Mutations in a minibinder against ribonuclease P protein

The target was the ribonuclease P protein component from Ignavibacterium: MKLFSLSKYERIKEKKNIQLLIQDGSSVFSSKNSLKAIYLIQDSNEPGVKIAVGISRKAGKAVWRNKLKRIIRDAYRLNKNPLVKSAQQKNKQVLILFTSYSYNEQNNKKLHFNEIAEEVKSLLNKIEKRILGKSKGNQQSIR

The starting binder was: DEQYWEAFMAALDEFQKKHSDLLQRVVDAAESGASDEKVQQAEDRFWKAVSKDFAVKMAEVSQ

Folding the sequences together gives this model.
Amino acid sequence: MKLFSLSKYERIKEKKNIQLLIQDGSSVFSSKNSLKAIYLIQDSNEPGVKIAVGISRKAGKAVWRNKLKRIIRDAYRLNKNPLVKSAQQKNKQVLILFTSYSYNEQNNKKLHFNEIAEEVKSLLNKIEKRILGKSKGNQQSIR
Amino acid sequence: DEQYWEAFMAALDEFQKKHSDLLQRVVDAAESGASDEKVQQAEDRFWKAVSKDFAVKMAEVSQ
């Protein structure tokens, strides 16, 4: 049932959006380097946040990878509000691809929601700082 | 759609492994307590190398 999943306005699996992430995006790692995000912040008349989650086949078997994707999506939904508000306030559309880096099935056979959620939250906080820091001006001018 | 997505994720994995030296510099900066700006600079260098590989691959596929 799609009513409580990601809406079409929150998905970025379309080819053009992935191409934009590659060409113009940036990357950031979570606080413990278990996850990473590739993201793009653009001026937009339709501000908001769209996400995708992609986990490398080398990270684990399909069942494990799909469970990790679900946990990342759930962690995003629970923590997205500050970022979405900042994007709307600054008239930005933000595209985010979440992926794993050091987190894999060999190292983490059991998936621990709270650990993964803290890593997702750290990514969201770092991206929000890029929205707010640019808009506030002078943090770079502090030298 | 799913074929494109799977090809994208496989290429991303390949290109990130190719640049493991730049990725190690990101890890080293973060673990040494470097500023957020310096860690981001290392991340930007890594991603720039990966993005360049994607541009080359896309040019080859487009022919």

All structures, and all judgments of whether a mutation helped, hurt or preserved binding, came from computation rather than measurement.

The first mutant, L23A, had far stronger predicted binding than the starting design and became the incumbent. In the binder's first helix, alanine touched the same target rings as leucine had, Phe29 and Tyr101, while binder Val27 gained contact with target Asn33. The smaller side chain probably let the helix settle closer.

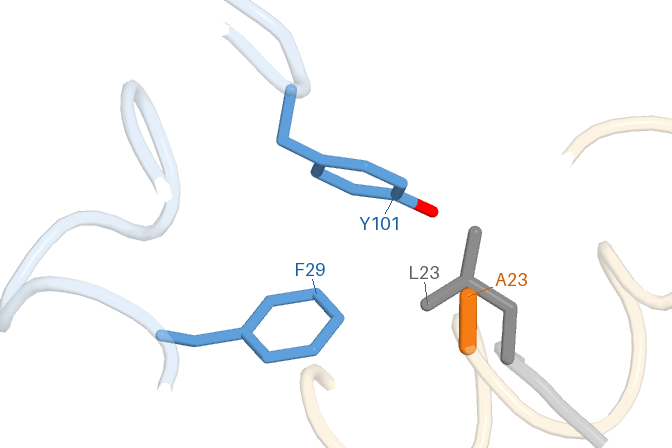
L23A beside target Phe29 and Tyr101, with the old side chain gray, the new one orange and target residues blue. These views use one predicted model apiece and draw its polar contacts as dashes; some don't hold up in repeat predictions, and the text doesn't count them.

Combining M9F and A10L in the first helix decreased predicted affinity. Methionine had lain against target Gly54 and Ile55; phenylalanine kept Gly54 but exchanged Ile55 for Val53, Leu97 and Thr99. The new leucine reached target Lys58, but binder Asp13 lost its salt bridge to that lysine and its hydrogen bond to target Ser56. Neither mutation could be blamed alone.

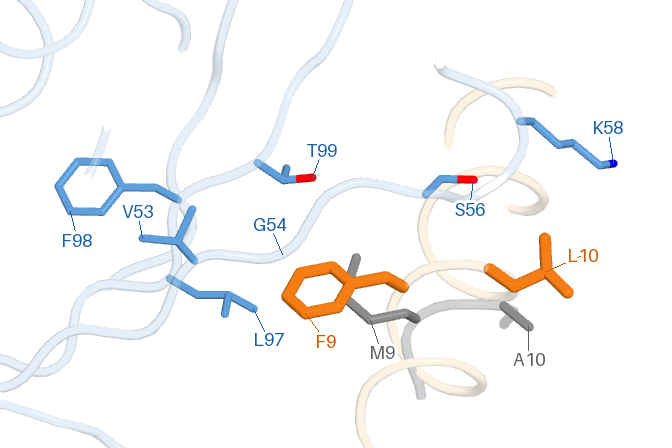
M9F and A10L with target residues including Val53, Gly54, Lys58, Leu97 and Thr99.

F8Y underperformed the incumbent in silico by a wide margin. Binder Phe8, in the first helix, had nestled among target Ile18, Ile22 and Leu97, and tyrosine lost the Leu97 contact. Its hydroxyl was presumably unwelcome in so hydrophobic a patch.

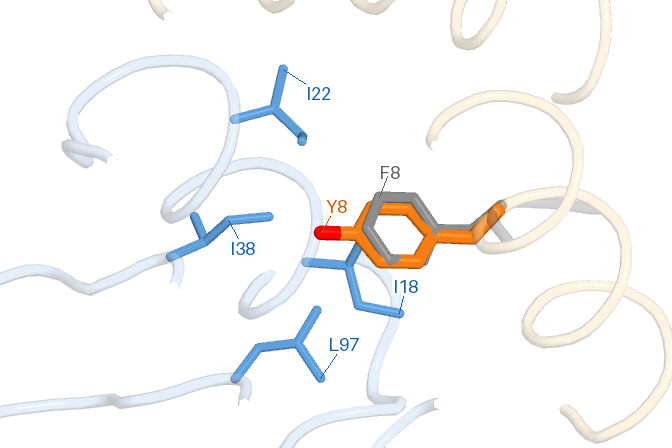
F8Y among target Ile18, Ile22, Ile38 and Leu97.

Predicted binding was weaker with M9T. The short, branched threonine touched target Gly54 but not Ile55, and binder Asp13 lost its hydrogen bond to target Ser56. Both replacements of Met9 had given up Ile55, suggesting that a long, flexible chain suited this surface.

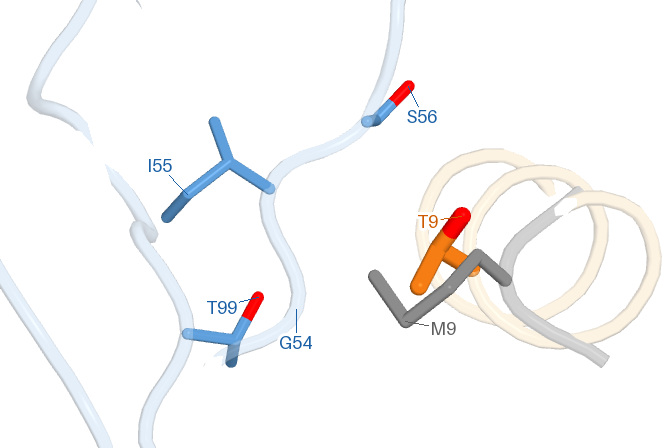
M9T with target Gly54, Ile55, Ser56 and Thr99.

D13H left predicted affinity about the same and was not kept. From the first helix, histidine preserved the hydrogen bond to target Ser56 and rested against target Lys58 in place of the salt bridge. A negative charge thus seemed dispensable here.

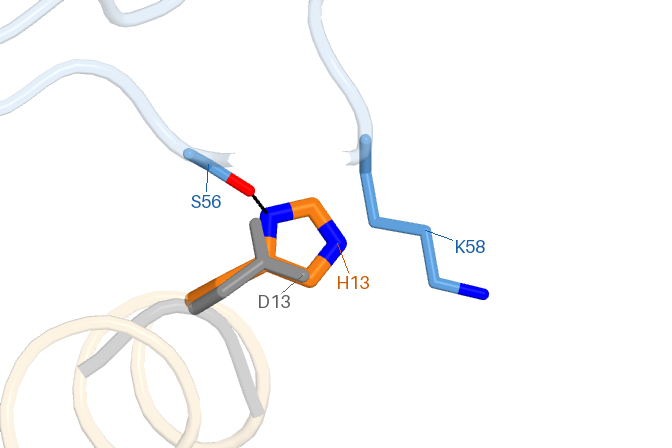
D13H beside target Ser56 and Lys58.

With E43D, in the second helix, predicted affinity decreased sharply. The glutamate had touched target Val28, hydrogen-bonded to the backbone of Phe29 and formed salt bridges with Lys126 and Arg130. The mutant could not be placed reliably on the target, but aspartate has the same charge and is one methylene shorter, so reach was the likely problem.

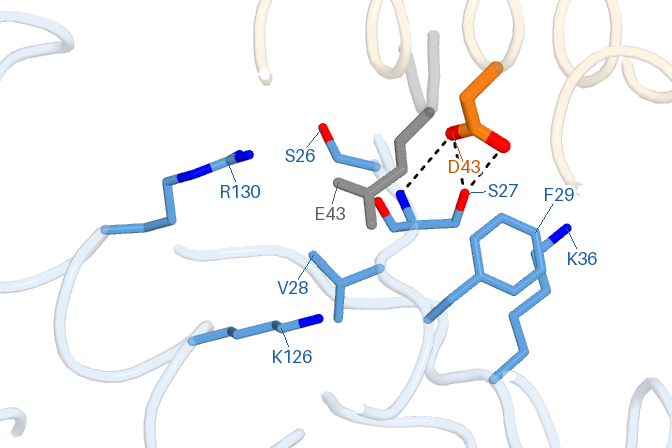
E43D with target residues including Val28, Phe29, Lys126 and Arg130.

A23F underperformed in silico. Phenylalanine retained the contacts with target Phe29 and Tyr101 and added Ser102, but binder Val27 left target Asn33, and binder Glu43 lost its salt bridge to target Lys126. As with the original leucine, bulk here appeared to hold the helix away.

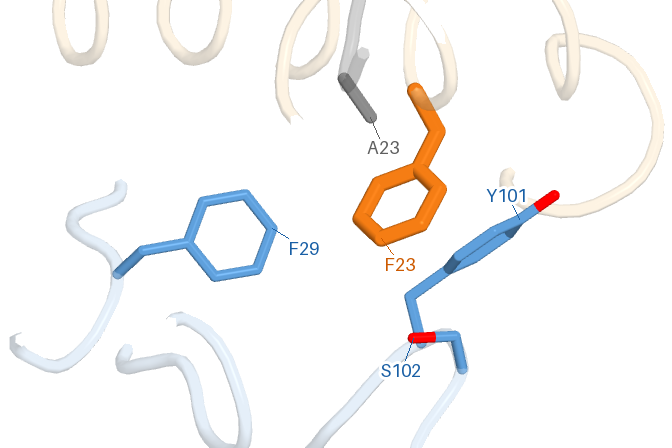
A23F beside target Phe29, Tyr101 and Ser102.

A30Q strengthened predicted binding and joined L23A in the incumbent. Alanine at this first-helix position had made no lasting contact, whereas glutamine hydrogen-bonded to the backbone of target Ser30 and to target Asn33 and Lys126. A side chain long enough to reach the target plausibly extended the interface.

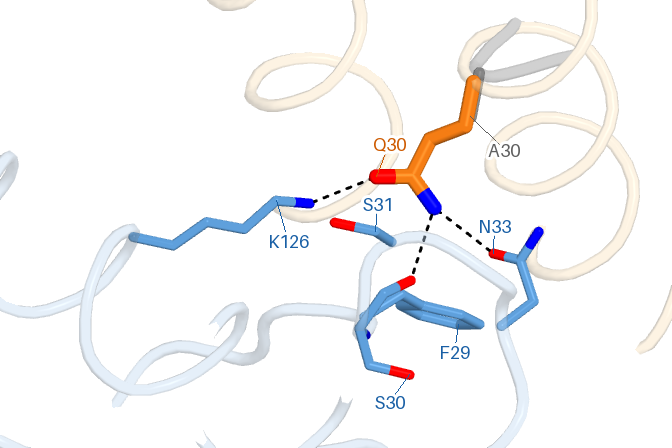
A30Q with target Phe29, Ser30, Ser31, Asn33 and Lys126.

Against this new incumbent, V26M decreased predicted affinity. Valine and methionine both met target Phe29 from the first helix, and no contact was lost elsewhere, so the contacts did not explain the decline.

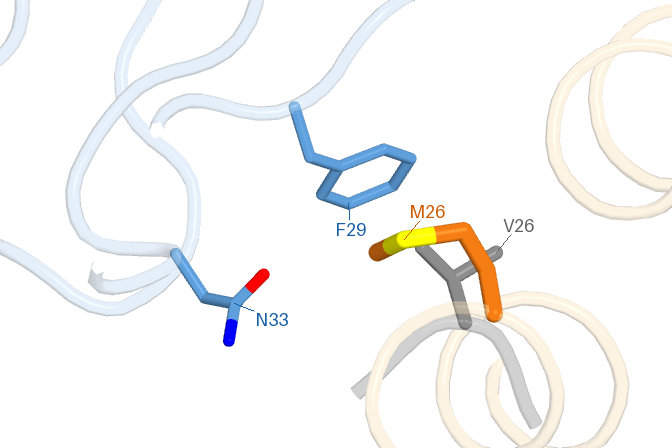
V26M near target Phe29 and Asn33.

Q30N made no appreciable difference to predicted binding, and glutamine stayed. The shorter amide still hydrogen-bonded to the target's Ser30 backbone and Asn33, but no longer to Lys126. That bond apparently added little.

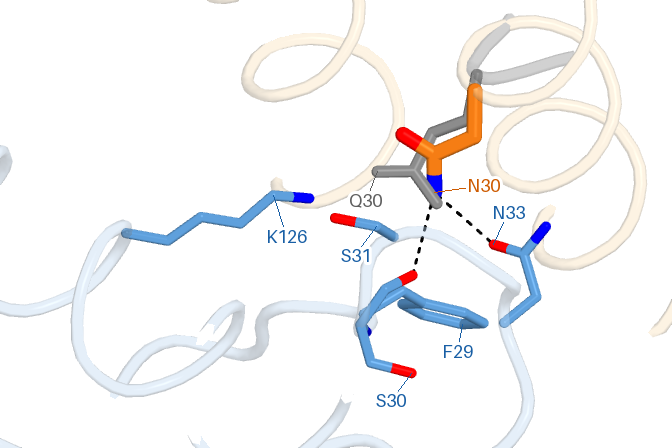
Q30N with target residues including Ser30, Asn33 and Lys126.

The double mutant L12K and S51N had much weaker predicted binding, and no trustworthy model of its complex emerged. In the incumbent, first-helix Leu12 lay against target Ile38, while second-helix Ser51 only grazed target Ile22. Putting a charge against Ile38 seemed the likelier cause, although the mutations were not tested separately.

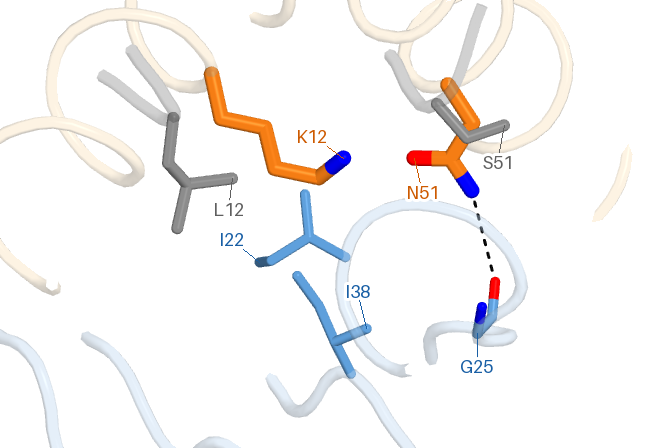
L12K and S51N with target Ile22, Gly25 and Ile38.

Q30M performed on a par with the incumbent in silico and was not adopted. Methionine gave up glutamine's hydrogen bonds and leaned on target Phe29 instead. Nonpolar contact could apparently stand in for polar contact at this position.

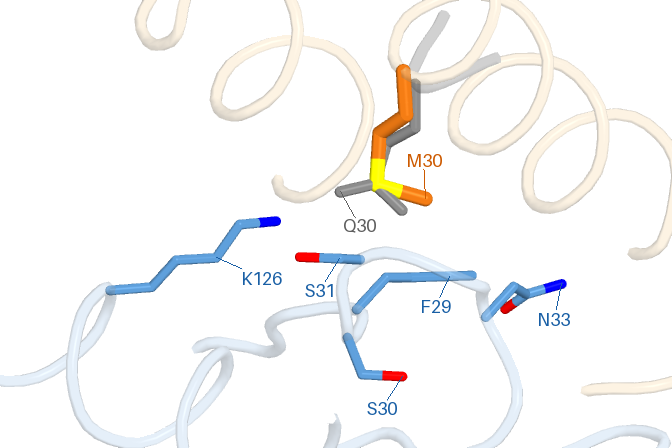
Q30M with target residues including Phe29, Ser30 and Asn33.

Predicted affinity held steady when S51L and M58S were combined in the second helix, so the incumbent stood. Leucine made fuller contact with target Ile22 than serine had, while shortening binder Met58 removed its contact with target Gln19. A gain may have offset a loss, or neither may have mattered much.

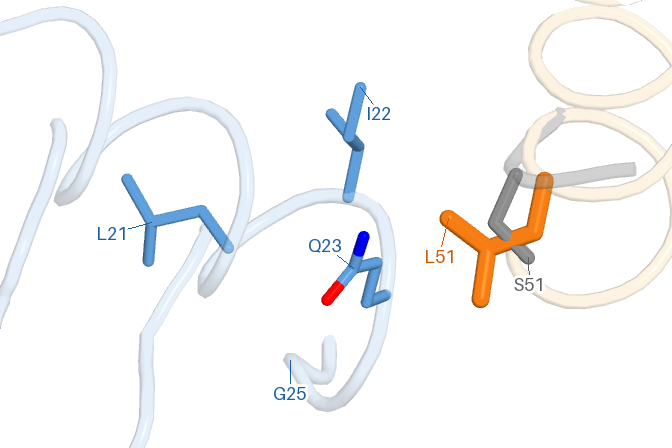
S51L near target Leu21, Ile22, Gln23 and Gly25.

Pairing W5F with Q30N left predicted binding essentially unchanged, and neither was retained. Early in the first helix, phenylalanine covered the same target residues as tryptophan: Lys13, Ile18, Gly54 and Leu97. Asparagine bonded as it had before, and since Q30N alone had been neutral, the smaller ring seemed sufficient.

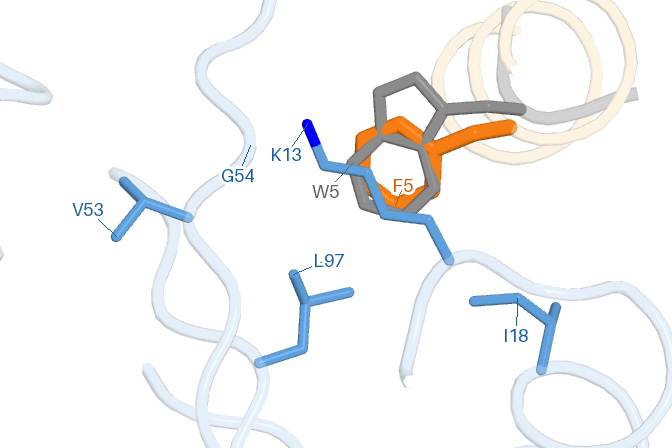
W5F among target Lys13, Ile18, Val53, Gly54 and Leu97.

The mutant carrying Q16T and F54L outperformed the incumbent in silico, and both mutations were carried forward. In the first helix, glutamine's hydrogen bond to target Lys36 gave way to threonine's contact with target Tyr101. In the second, leucine touched target Ile22 as phenylalanine had, and binder Ser62 gained a hydrogen bond to target Lys15. The smaller side chains may have improved the fit, but the credit could not be divided.

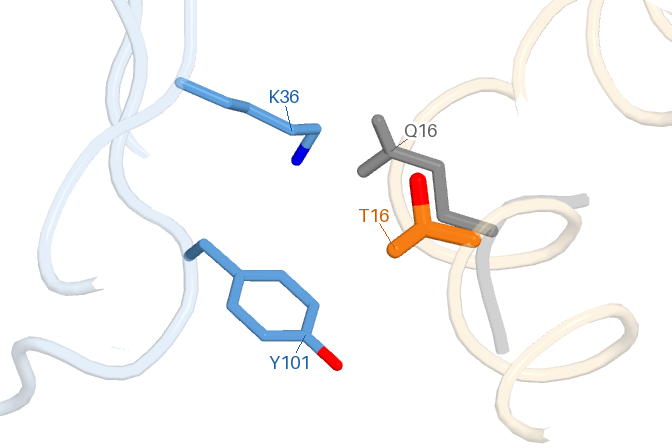
Q16T with target Lys36 and Tyr101.

On this background, Q30N produced no clear change in predicted affinity, and glutamine was kept. Asparagine again held the target's Ser30 backbone and Asn33 without bonding to Lys126, suggesting that the amides were interchangeable.

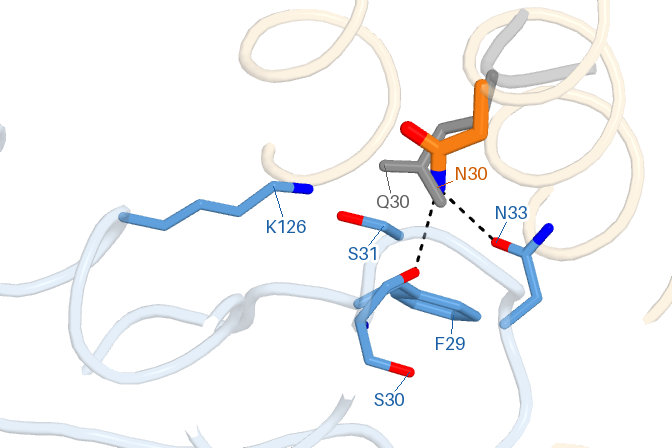
Q30N beside target Phe29, Ser30, Ser31, Asn33 and Lys126.

The best design overall carried Q16T, L23A, A30Q and F54L, with a confidently modelled interface and far stronger predicted binding than the start. Its sequence was: DEQYWEAFMAALDEFTKKHSDLAQRVVDAQESGASDEKVQQAEDRFWKAVSKDLAVKMAEVSQ

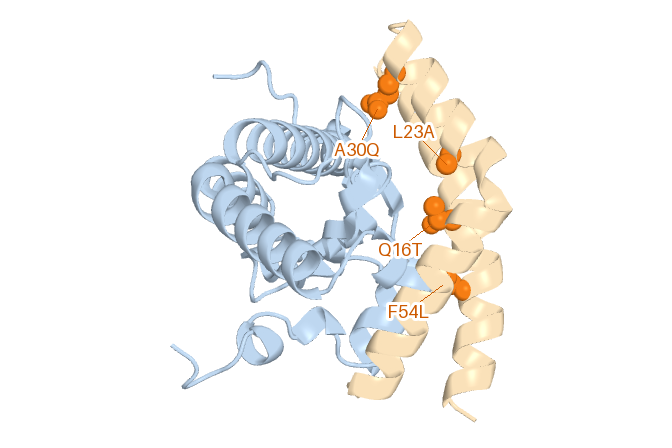
The final complex, with the target pale blue, the binder pale orange and side chains that differ from the start as orange spheres.

Taken together, the predictions favored a hydrophobic face on the binder's first helix: tryptophan or phenylalanine at position 5, phenylalanine at 8 against target Ile18, Ile22 and Leu97, methionine at 9 over target Gly54 and Ile55, and probably leucine at 12 against target Ile38. Around target Phe29 they favored compact residues, alanine at binder position 23 and valine at 26, followed at 30 by a side chain that reached the target, whether glutamine, asparagine or methionine. Binder position 13 accepted aspartate or histidine as a partner for target Ser56.

On the second helix, they strongly favored the full length of Glu43, which reached the target's Phe29 backbone and Lys126. Binder Trp47 lay across target Gly25 to Ser27 and Ile38, but its importance went untested, and binder Thr16 and Leu54 were favored as a pair. The predictions argued against a hydroxyl on the ring at position 8, threonine at 9, added bulk at 23 or 26, a shorter acid at 43 and, less certainly, a ring at 9 or a charge at 12.